Engineer: A loop glutamate on our target, a GOLD domain-containing protein from Cytophagales, touches all three binding loops of the starting nanobody.

The target is: MTQAFNVSTEGVLVLCTQAGLKGYYQDKTFDYDYPEGILPLINQGIALAITTESGDVVCLKVTFDTPSDVSSFQDLGTYQIQVQAENTLLFLDHATFTQICDWHKGDISKYEFDETYNPKVTLEDVPAGWYQVTVYGQTLDEFEEKECYIEMILIFTPINHQTNLKIKDIAAI

The starting binder is: QVQLQESGGGLVQAGGSLRLSCAASGSTLSNKRVTWYRQAPGKQREWVATMYMDGGLSYASSVEGRFTLSRDNAKNTVYLQMNSLKPEDTAVYYCNLYEFAKFYWGQGTQVTVSS

Predicted starting complex, target first:
């Protein structure tokens, strides 16, 4: 199964879980320091993040299949994500992610998305469970052909439980 | 260092208009995400409107059709034109700049709409 999206970032691409954000921020305040503020969420399987240039558009491909060729791609790291229910994973830019976390205590349902300029991008048909997520990316010299500046592939592999993952920094492309 | 200064607030009768300004120093506002928020006493901050990096504009449903964003790059200033004001628009209005992993806030400007 493969899904494709075009997502405008504003310097950071975030993938996160609705239930994870809401649960985490019920009794915590948002830490505005980057990357320090998001690292606890990453290491708890609530989010992953990739640093991009400001104003980048990313062509995302999400798959459960082994990719045929990633030799031209940069390895942007391996993450773990816990999916609590179907249709609960979202791609967000960092500004939107921060607003949800700080202003709405992590409750994505309270944020007003804009269909044209800030659409809600939900990853569909991912069953509940733990996943290893391996991220590959490459920059493109020309926007015109692909309508994006970066190609990214996220590879989901089901796993039985979280391992002791300790991410200390955020990959950049 | 980045600094934002809001201005243009005041007291106005319901149905009236105000234009708020957010002037920046230490960074440019062009091609950056600039957002207006408001906060009434005892309430959480509420999103009002966003100017996106590509020039796109979006508005909260409570203000759409009444409020309009614009920008003057020569003055490094973003404007919020507020028309058909209602008592429920009473709040301190804050301008916010997102610049690569950081948010910058102004001090706010008070808008009071009397019935």
């Amino acid at each position: 199964m493969t899904q494709a999206f075009n997502v405008s970032t504003e310097g950071v691409l975030v993938l996160c879980t609705q239930a994870g954000l809401k649960g985490y921020y019920q009794d915590k305040t948002f830490d505005y320091d980057y990357p320090e503020g998001i690292l606890p969420l990453i290491n708890q399987g609530i989010a992953l993040a990739i640093t991009t240039e400001s104003g980048d558009v990313v062509c995302l491909k999400v798959t459960f299949d082994t990719p045929s060729d990633v030799s031209s791609f940069q390895d942007l790291g391996t993450y773990q994500i816990q999916v609590q229910a179907e249709n609960t994973l979202l791609f967000l830019d960092h500004a939107t992610f921060t607003q949800i976390c700080d202003w709405h205590k992590g409750d994505i349902s309270k944020y007003e998305f804009d269909e044209t300029y800030n659409p809600k991008v939900t990853l569909e048909d991912v069953p509940a469970g733990w996943y290893q997520v391996t991220v590959y990316g490459q920059t493109l010299d020309e926007f015109e052909e692909k309508e994006c500046y970066i190609e990214m592939i996220l590879i989901f592999t089901p796993i039985n439980h979280q391992t002791n993952l300790k991410i200390k920094d955020i990959a950049a492309i | 260092q980045v600094q934002l200064q809001e201005s243009g607030g005041g007291l106005v009768q319901a149905g009236g208009s105000l234009r708020l300004s957010c002037a920046a120093s230490g960074s440019t506002l062009s091609n950056k995400r600039v957002t207006w928020y408001r906060q009434a006493p005892g309430k959480q901050r509420e999103w009002v409107a966003t100017m996106y990096m590509d020039g796109g504009l979006s508005y909260a449903s409570s203000v759409e059709g009444r409020f309009t964003l614009s920008r003057d790059n020569a003055k490094n200033t973003v404007y919020l034109q507020m028309n058909s004001l209602k008592p429920e628009d009473t709040a301190v209005y804050y301008c916010n700049l997102y610049e690569f992993a950081k948010f910058y806030w102004g001090q706010g400007t008070q808008v009071t709409v009397s019935s």

What surrounds that glutamate?

Analyst: It is target Glu10, met by binder Arg33 in CDR1, Met53 in CDR2 and Tyr98 in CDR3, numbered sequentially rather than by an antibody scheme. Every structure and outcome here is computed, not measured.

Engineer: Take binder Arg33 to Tyr. The arginine forms salt bridges with target Glu10 and Asp93, hydrogen-bonds to Thr96 and Tyr111, and touches Ala95. Does the substitution improve or worsen predicted binding?

Analyst: It worsens it, and the mutant has no reliable placement. Tyrosine probably cannot replace a positive charge between two acids.

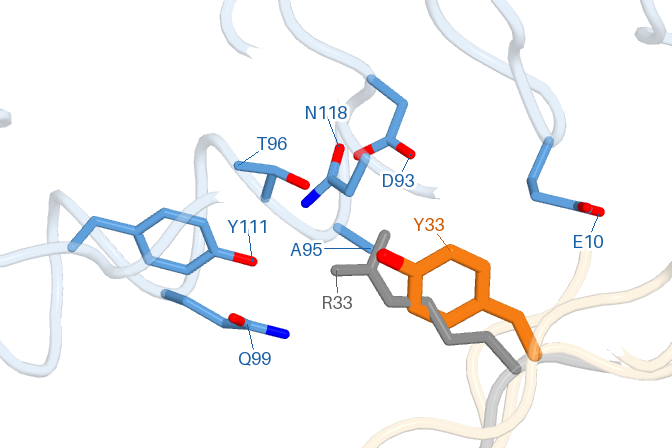
Arg33 to Tyr near target Glu10 and Asp93, with the old side chain gray, the new one orange and target residues blue. In every panel, a dashed line is a polar contact in that particular model; the discussion ignores those that don't recur across predictions.

Engineer: Binder Tyr52 rests against target Tyr117 and Asn118, and binder Ala101 against target Tyr34. Does Tyr52 to Gln with Ala101 to Leu tighten or loosen the modelled complex?

Analyst: It loosens it greatly, leaving the pose uncertain. Lost aromatic packing may contribute, but the two effects cannot be separated.

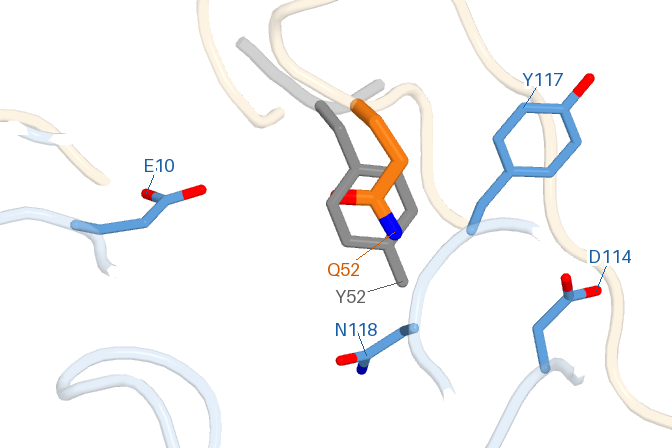
Tyr52 to Gln, with target Tyr117 and Asn118.

Engineer: Consider Phe100 to Gly in CDR3, where the ring touches target Gly11 and Thr51. Does it raise, lower or preserve predicted binding?

Analyst: It raises it substantially, becoming the running best. Gly100 makes no lasting contact. Binder Arg45 gains a salt bridge to target Asp102, while binder Tyr98 loses its hydrogen bond to the target's Glu10 backbone. A smaller, more flexible residue may let the nanobody settle differently.

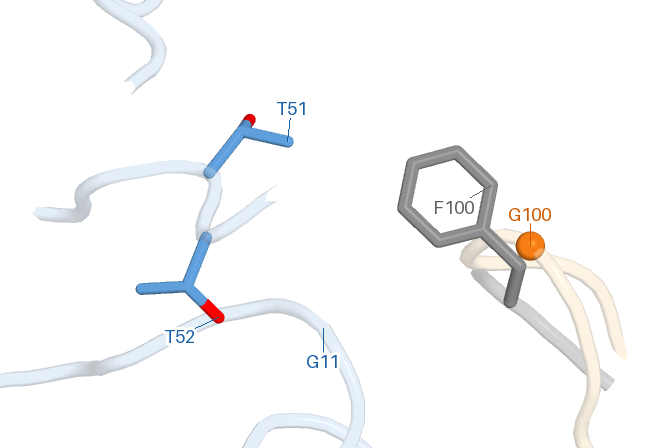
Phe100 to Gly, with target Gly11 and Thr51.

Engineer: With Gly100 kept, binder Ala101 still touches target Tyr34. Is predicted binding better after Ala101 to Trp, or not?

Analyst: No, it is much worse. The tryptophan reaches target Tyr34 and Thr51, and binder Tyr98 regains its bond to the Glu10 backbone, so the contacts don't explain the drop.

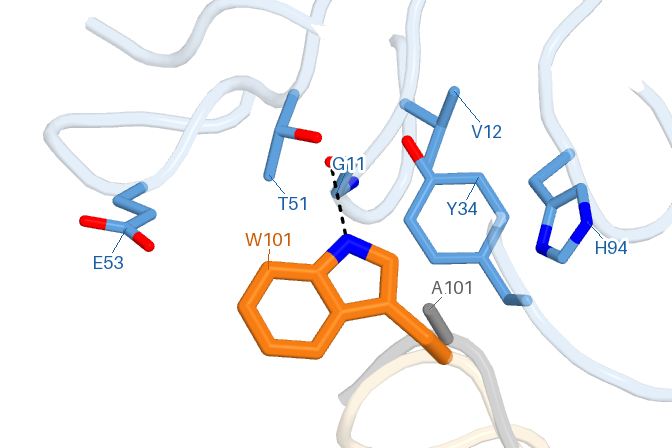
Ala101 to Trp, with target Tyr34 and Thr51.

Engineer: In CDR2, Met53 lies against target Glu10 and hydrogen-bonds to it through its own backbone, while Asp54 grazes target Tyr117. Does Met53 to Ala with Asp54 to Arg improve or worsen predicted binding?

Analyst: It worsens it sharply. Ala53 still touches Glu10 but lacks the hydrogen bond, Arg54 only brushes target Ser8, and binder Arg45 loses its salt bridge. Those polar losses may explain it, though neither substitution can be singled out.

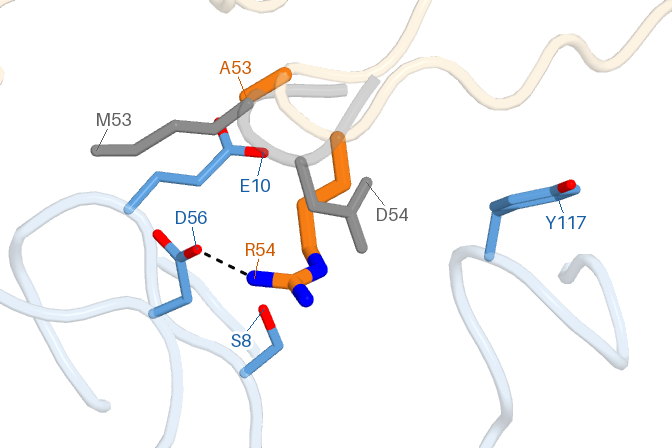
Met53 to Ala and Asp54 to Arg, with target Ser8, Glu10 and Tyr117.

Engineer: Now pair Met53 to Ala, beside target Glu10, with Asn96 to Trp, at a CDR3 position lacking stable contact. Does the modelled complex tighten or loosen?

Analyst: It tightens, and both substitutions join the running best. Ala53 keeps the backbone bond, Trp96 lies against target Thr98, Gln99 and Trp103, and binder Phe103 gains target His94. Covering that helix with a broad ring plausibly helps, although Trp96 is not tested alone.

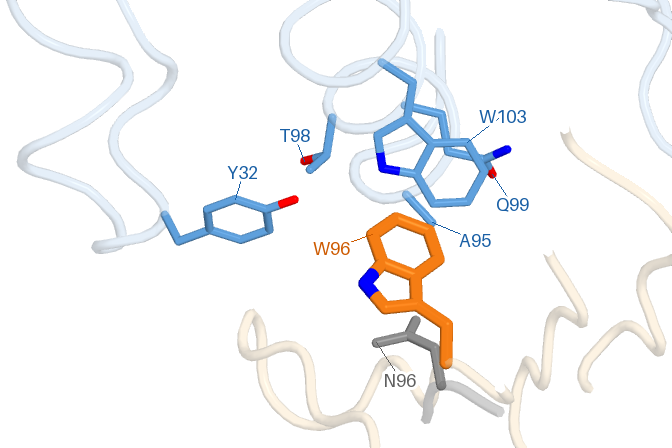
Asn96 to Trp, with target Thr98, Gln99 and Trp103.

Engineer: Consider Tyr52 to Glu with Tyr98 to Trp. The first tyrosine meets target Tyr117 and Asn118; the second touches target Glu10, His94 and Ala95, hydrogen-bonding to the histidine. Is predicted binding raised, lowered or preserved?

Analyst: Lowered greatly. The nanobody docks differently, with Glu52 bonding to target Thr66 and Trp98 contacting target Met1, Gln3, Thr63 and Phe64. One or both tyrosines probably help hold the original pose.

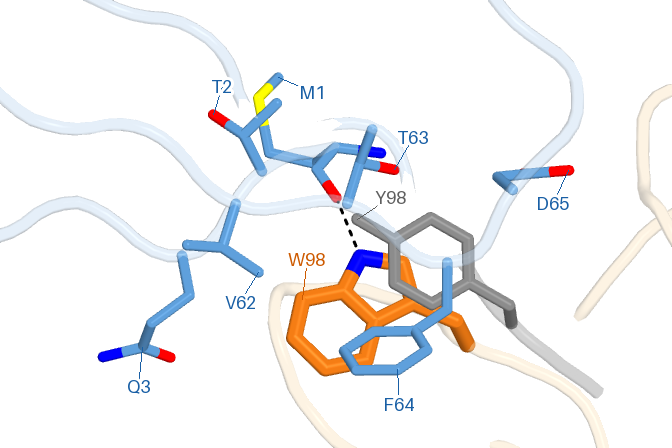
Tyr98 to Trp, with the old binder laid onto the new pose near target Met1, Gln3 and Phe64.

Engineer: In CDR2, Ser58 touches target Asp114, and Tyr59 has no regular partner. Is predicted binding better after Ser58 to Phe with Tyr59 to His?

Analyst: No, far worse. Phe58 spreads over target Glu112, Phe113 and Asp114, while His59 stays unengaged. A hydrophobic ring may suit those acids poorly, but the added contacts offer no clear explanation.

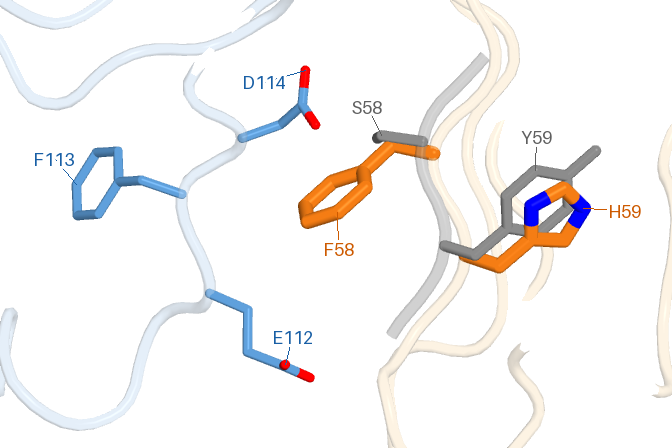
Ser58 to Phe and Tyr59 to His, with target Glu112, Phe113 and Asp114.

Engineer: Binder Gly56 just brushes target Tyr117. Does Gly56 to Arg improve or worsen predicted binding?

Analyst: It worsens it severely, and no dependable pose emerges. This part of CDR2 may need glycine's small size or backbone freedom.

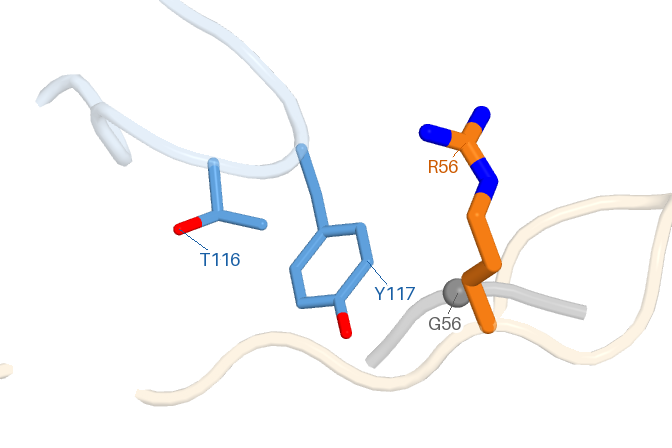
Gly56 to Arg, with target Thr116 and Tyr117.

Engineer: Binder Asp54 grazes target Tyr117, and binder Ala101 meets target Tyr34. Does Asp54 to Arg with Ala101 to Pro tighten or loosen the modelled complex?

Analyst: Neither; it is about the same, so the running best stands. Arg54 bonds to the target's Gly55 backbone and touches its Val57, while Pro101 retains Tyr34. The new contacts may add little, or be offset.

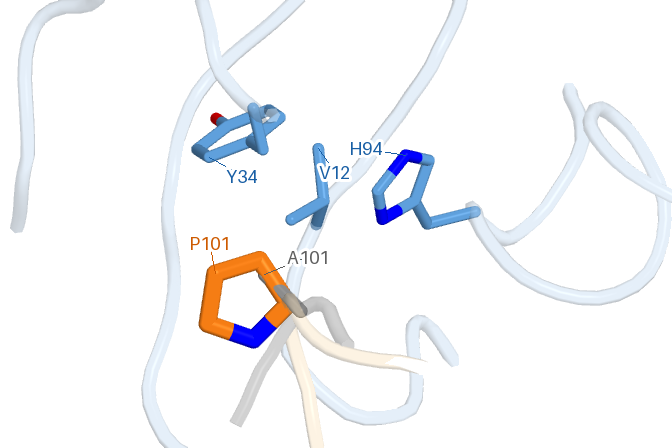
Ala101 to Pro, with target Val12, Tyr34 and His94.

Engineer: Consider Arg33 to Lys with Phe103 to Glu. The arginine bridges target Glu10 and Asp93, and the CDR3 phenylalanine sits against target Tyr32, His94, Ala95 and Thr98. Does predicted binding rise, fall or hold?

Analyst: It falls steeply, with no trustworthy placement. Lysine lacks arginine's forked bonding group, and glutamate puts charge where a ring was packed. Either could be responsible.

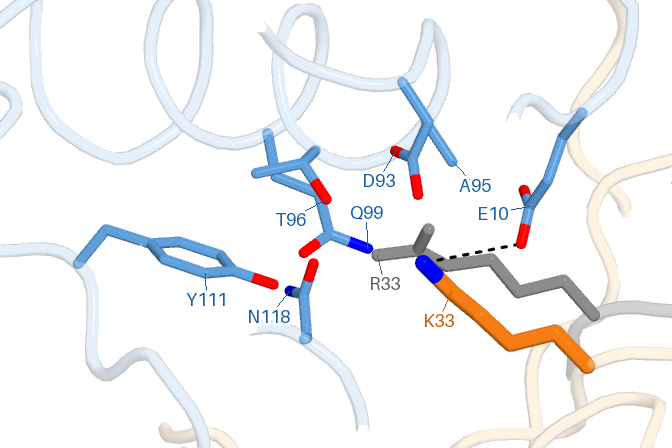
Arg33 to Lys, with target Glu10, Asp93 and Thr96.

Engineer: In the running best, Arg33 holds both target acids and Thr96. Is predicted binding better after Arg33 to Tyr in this background?

Analyst: No, much worse. Tyr33 touches target Glu10 and Ala95 without those polar bonds. Binder Ala53 also loses Glu10, and binder Phe103 loses Ala95, suggesting that the arginine steadies neighboring contacts.

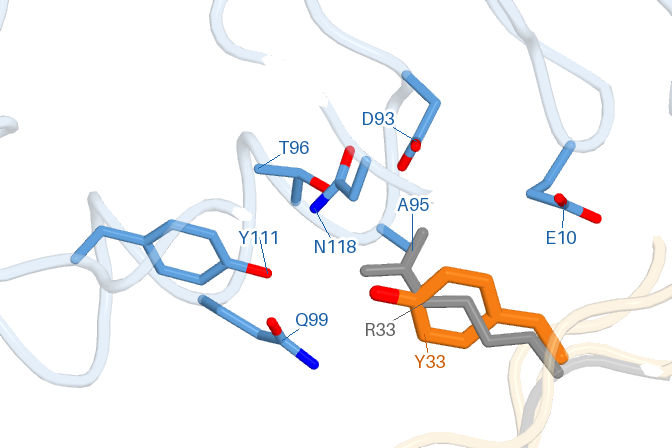
Arg33 to Tyr, with target Glu10, Asp93 and Ala95.

Engineer: Does Arg33 to Phe, between the same two acids, improve or worsen predicted binding?

Analyst: It worsens it greatly. The pose shifts, Phe33 lands on target Pro158, and binder Ala53 leaves Glu10. Neither aromatic residue appears able to replace the charge pairing.

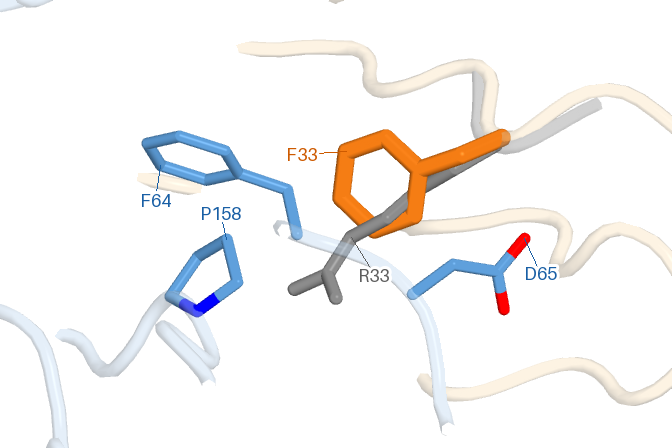
Arg33 to Phe, with the old binder laid onto the new pose near target Phe64, Asp65 and Pro158.

Engineer: Return to binder Asp54, skimming target Tyr117, and binder Ala101, on target Tyr34. Does Asp54 to Arg with Ala101 to Trp tighten or loosen the modelled complex?

Analyst: It tightens it, and both enter the running best. Arg54 lies against target Asp56 and Val57. Trp101 contacts target Tyr34, Thr51 and Glu53 and hydrogen-bonds to the Gly11 backbone. Since Trp101 alone hurts the earlier design, its fit probably depends on Arg54, the retained Ala53 and Trp96, or some combination.

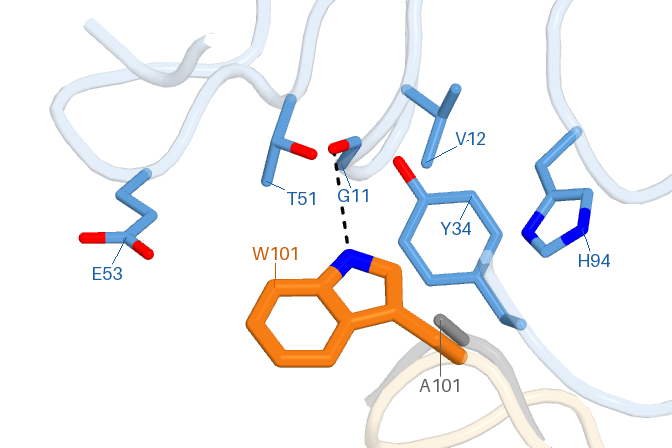
Ala101 to Trp, with target Gly11, Tyr34, Thr51 and Glu53.

Engineer: Consider Leu57 to Val in CDR2, where the leucine lightly touches target Asp114 and Tyr117. Does it raise, lower or preserve predicted binding?

Analyst: It roughly preserves it, and is not carried forward. Val57 brushes only Tyr117, consistent with a peripheral position tolerating a smaller side chain.

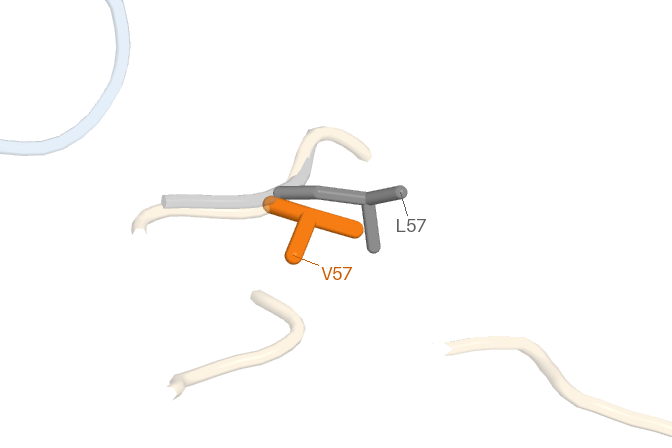
Leu57 to Val, with no target residue close enough to draw.

Engineer: Binder Ala53 bonds through its backbone to target Glu10, and binder Tyr98 spans target Glu10, His94 and Ala95. Is predicted binding better after Ala53 to Thr with Tyr98 to Asp?

Analyst: No, far worse. Thr53 hydrogen-bonds to Glu10, but Asp98 keeps only Ala95. Binder Arg33 loses its Glu10 salt bridge, and Trp101 its bond to target Gly11. Trading a ring for an acid near Glu10 is a plausible cause, though not isolated.

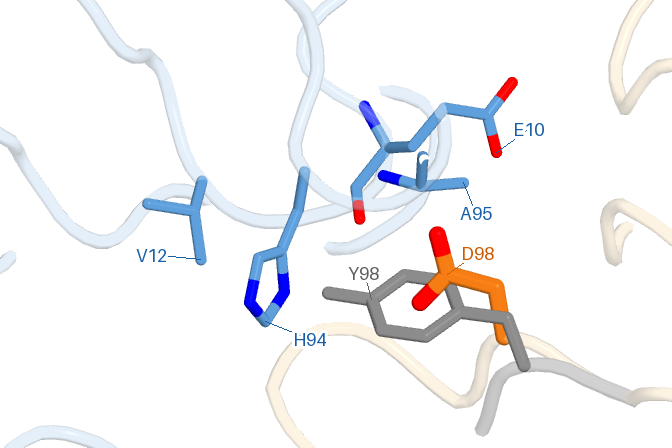
Tyr98 to Asp, with target Glu10, His94 and Ala95.

Engineer: Take Ser58 to Asp, where the serine meets target Asp114, with Tyr98 to Arg, where the tyrosine bonds to target His94. Does the pair improve or worsen predicted binding?

Analyst: It worsens it heavily, and the pose is unresolved. Repulsion from Asp114, loss of the tyrosine's packing, or both could account for it.

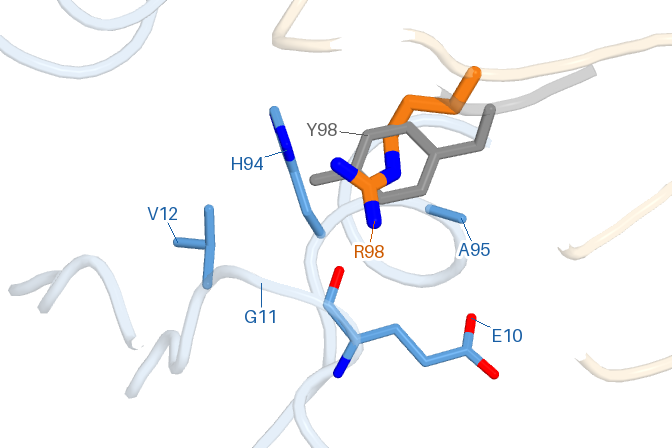
Tyr98 to Arg, with the mutant laid onto the earlier design's pose near target Glu10, His94 and Ala95.

Engineer: Which design is best overall?

Analyst: The one carrying Met53 to Ala, Asp54 to Arg, Asn96 to Trp, Phe100 to Gly and Ala101 to Trp. It is predicted to bind far better than the start, with a confidently modelled interface.

Its sequence is: QVQLQESGGGLVQAGGSLRLSCAASGSTLSNKRVTWYRQAPGKQREWVATMYARGGLSYASSVEGRFTLSRDNAKNTVYLQMNSLKPEDTAVYYCWLYEGWKFYWGQGTQVTVSS

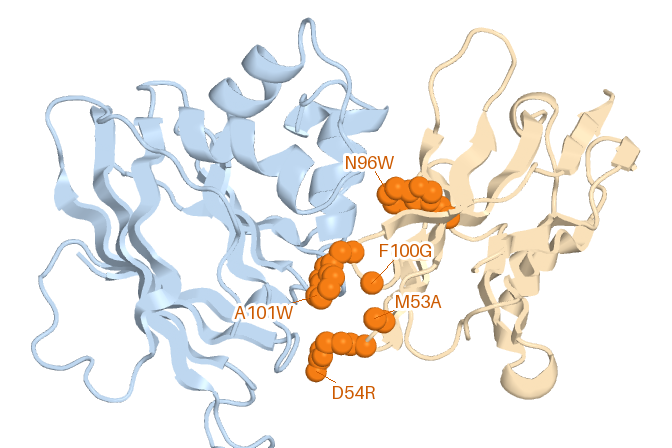
The final complex, with the target pale blue, the binder pale orange and side chains that differ from the start as orange spheres.

Engineer: What does this target want from a binder?

Analyst: The predictions favor arginine at binder position 33, pairing with target Glu10 and Asp93, supported by Tyr98 and a backbone hydrogen bond from position 53. They favor aromatic coverage, with binder Trp96 and Phe103 on the target's helical patch and Tyr52 against target Tyr117, although that evidence comes from paired substitutions. Glycine is preferred over phenylalanine at 100, and Arg54 with Trp101 helps as a pair in the later background. In the binder framework, Arg45 meets target Asp102 and Trp103.

They disfavor aromatics at 33, arginine at 56, and the tested pairs that replace Tyr52, Ser58, Tyr98 or Phe103. Extra contacts alone do not ensure better predicted binding, so each substitution needs judging alongside the others present.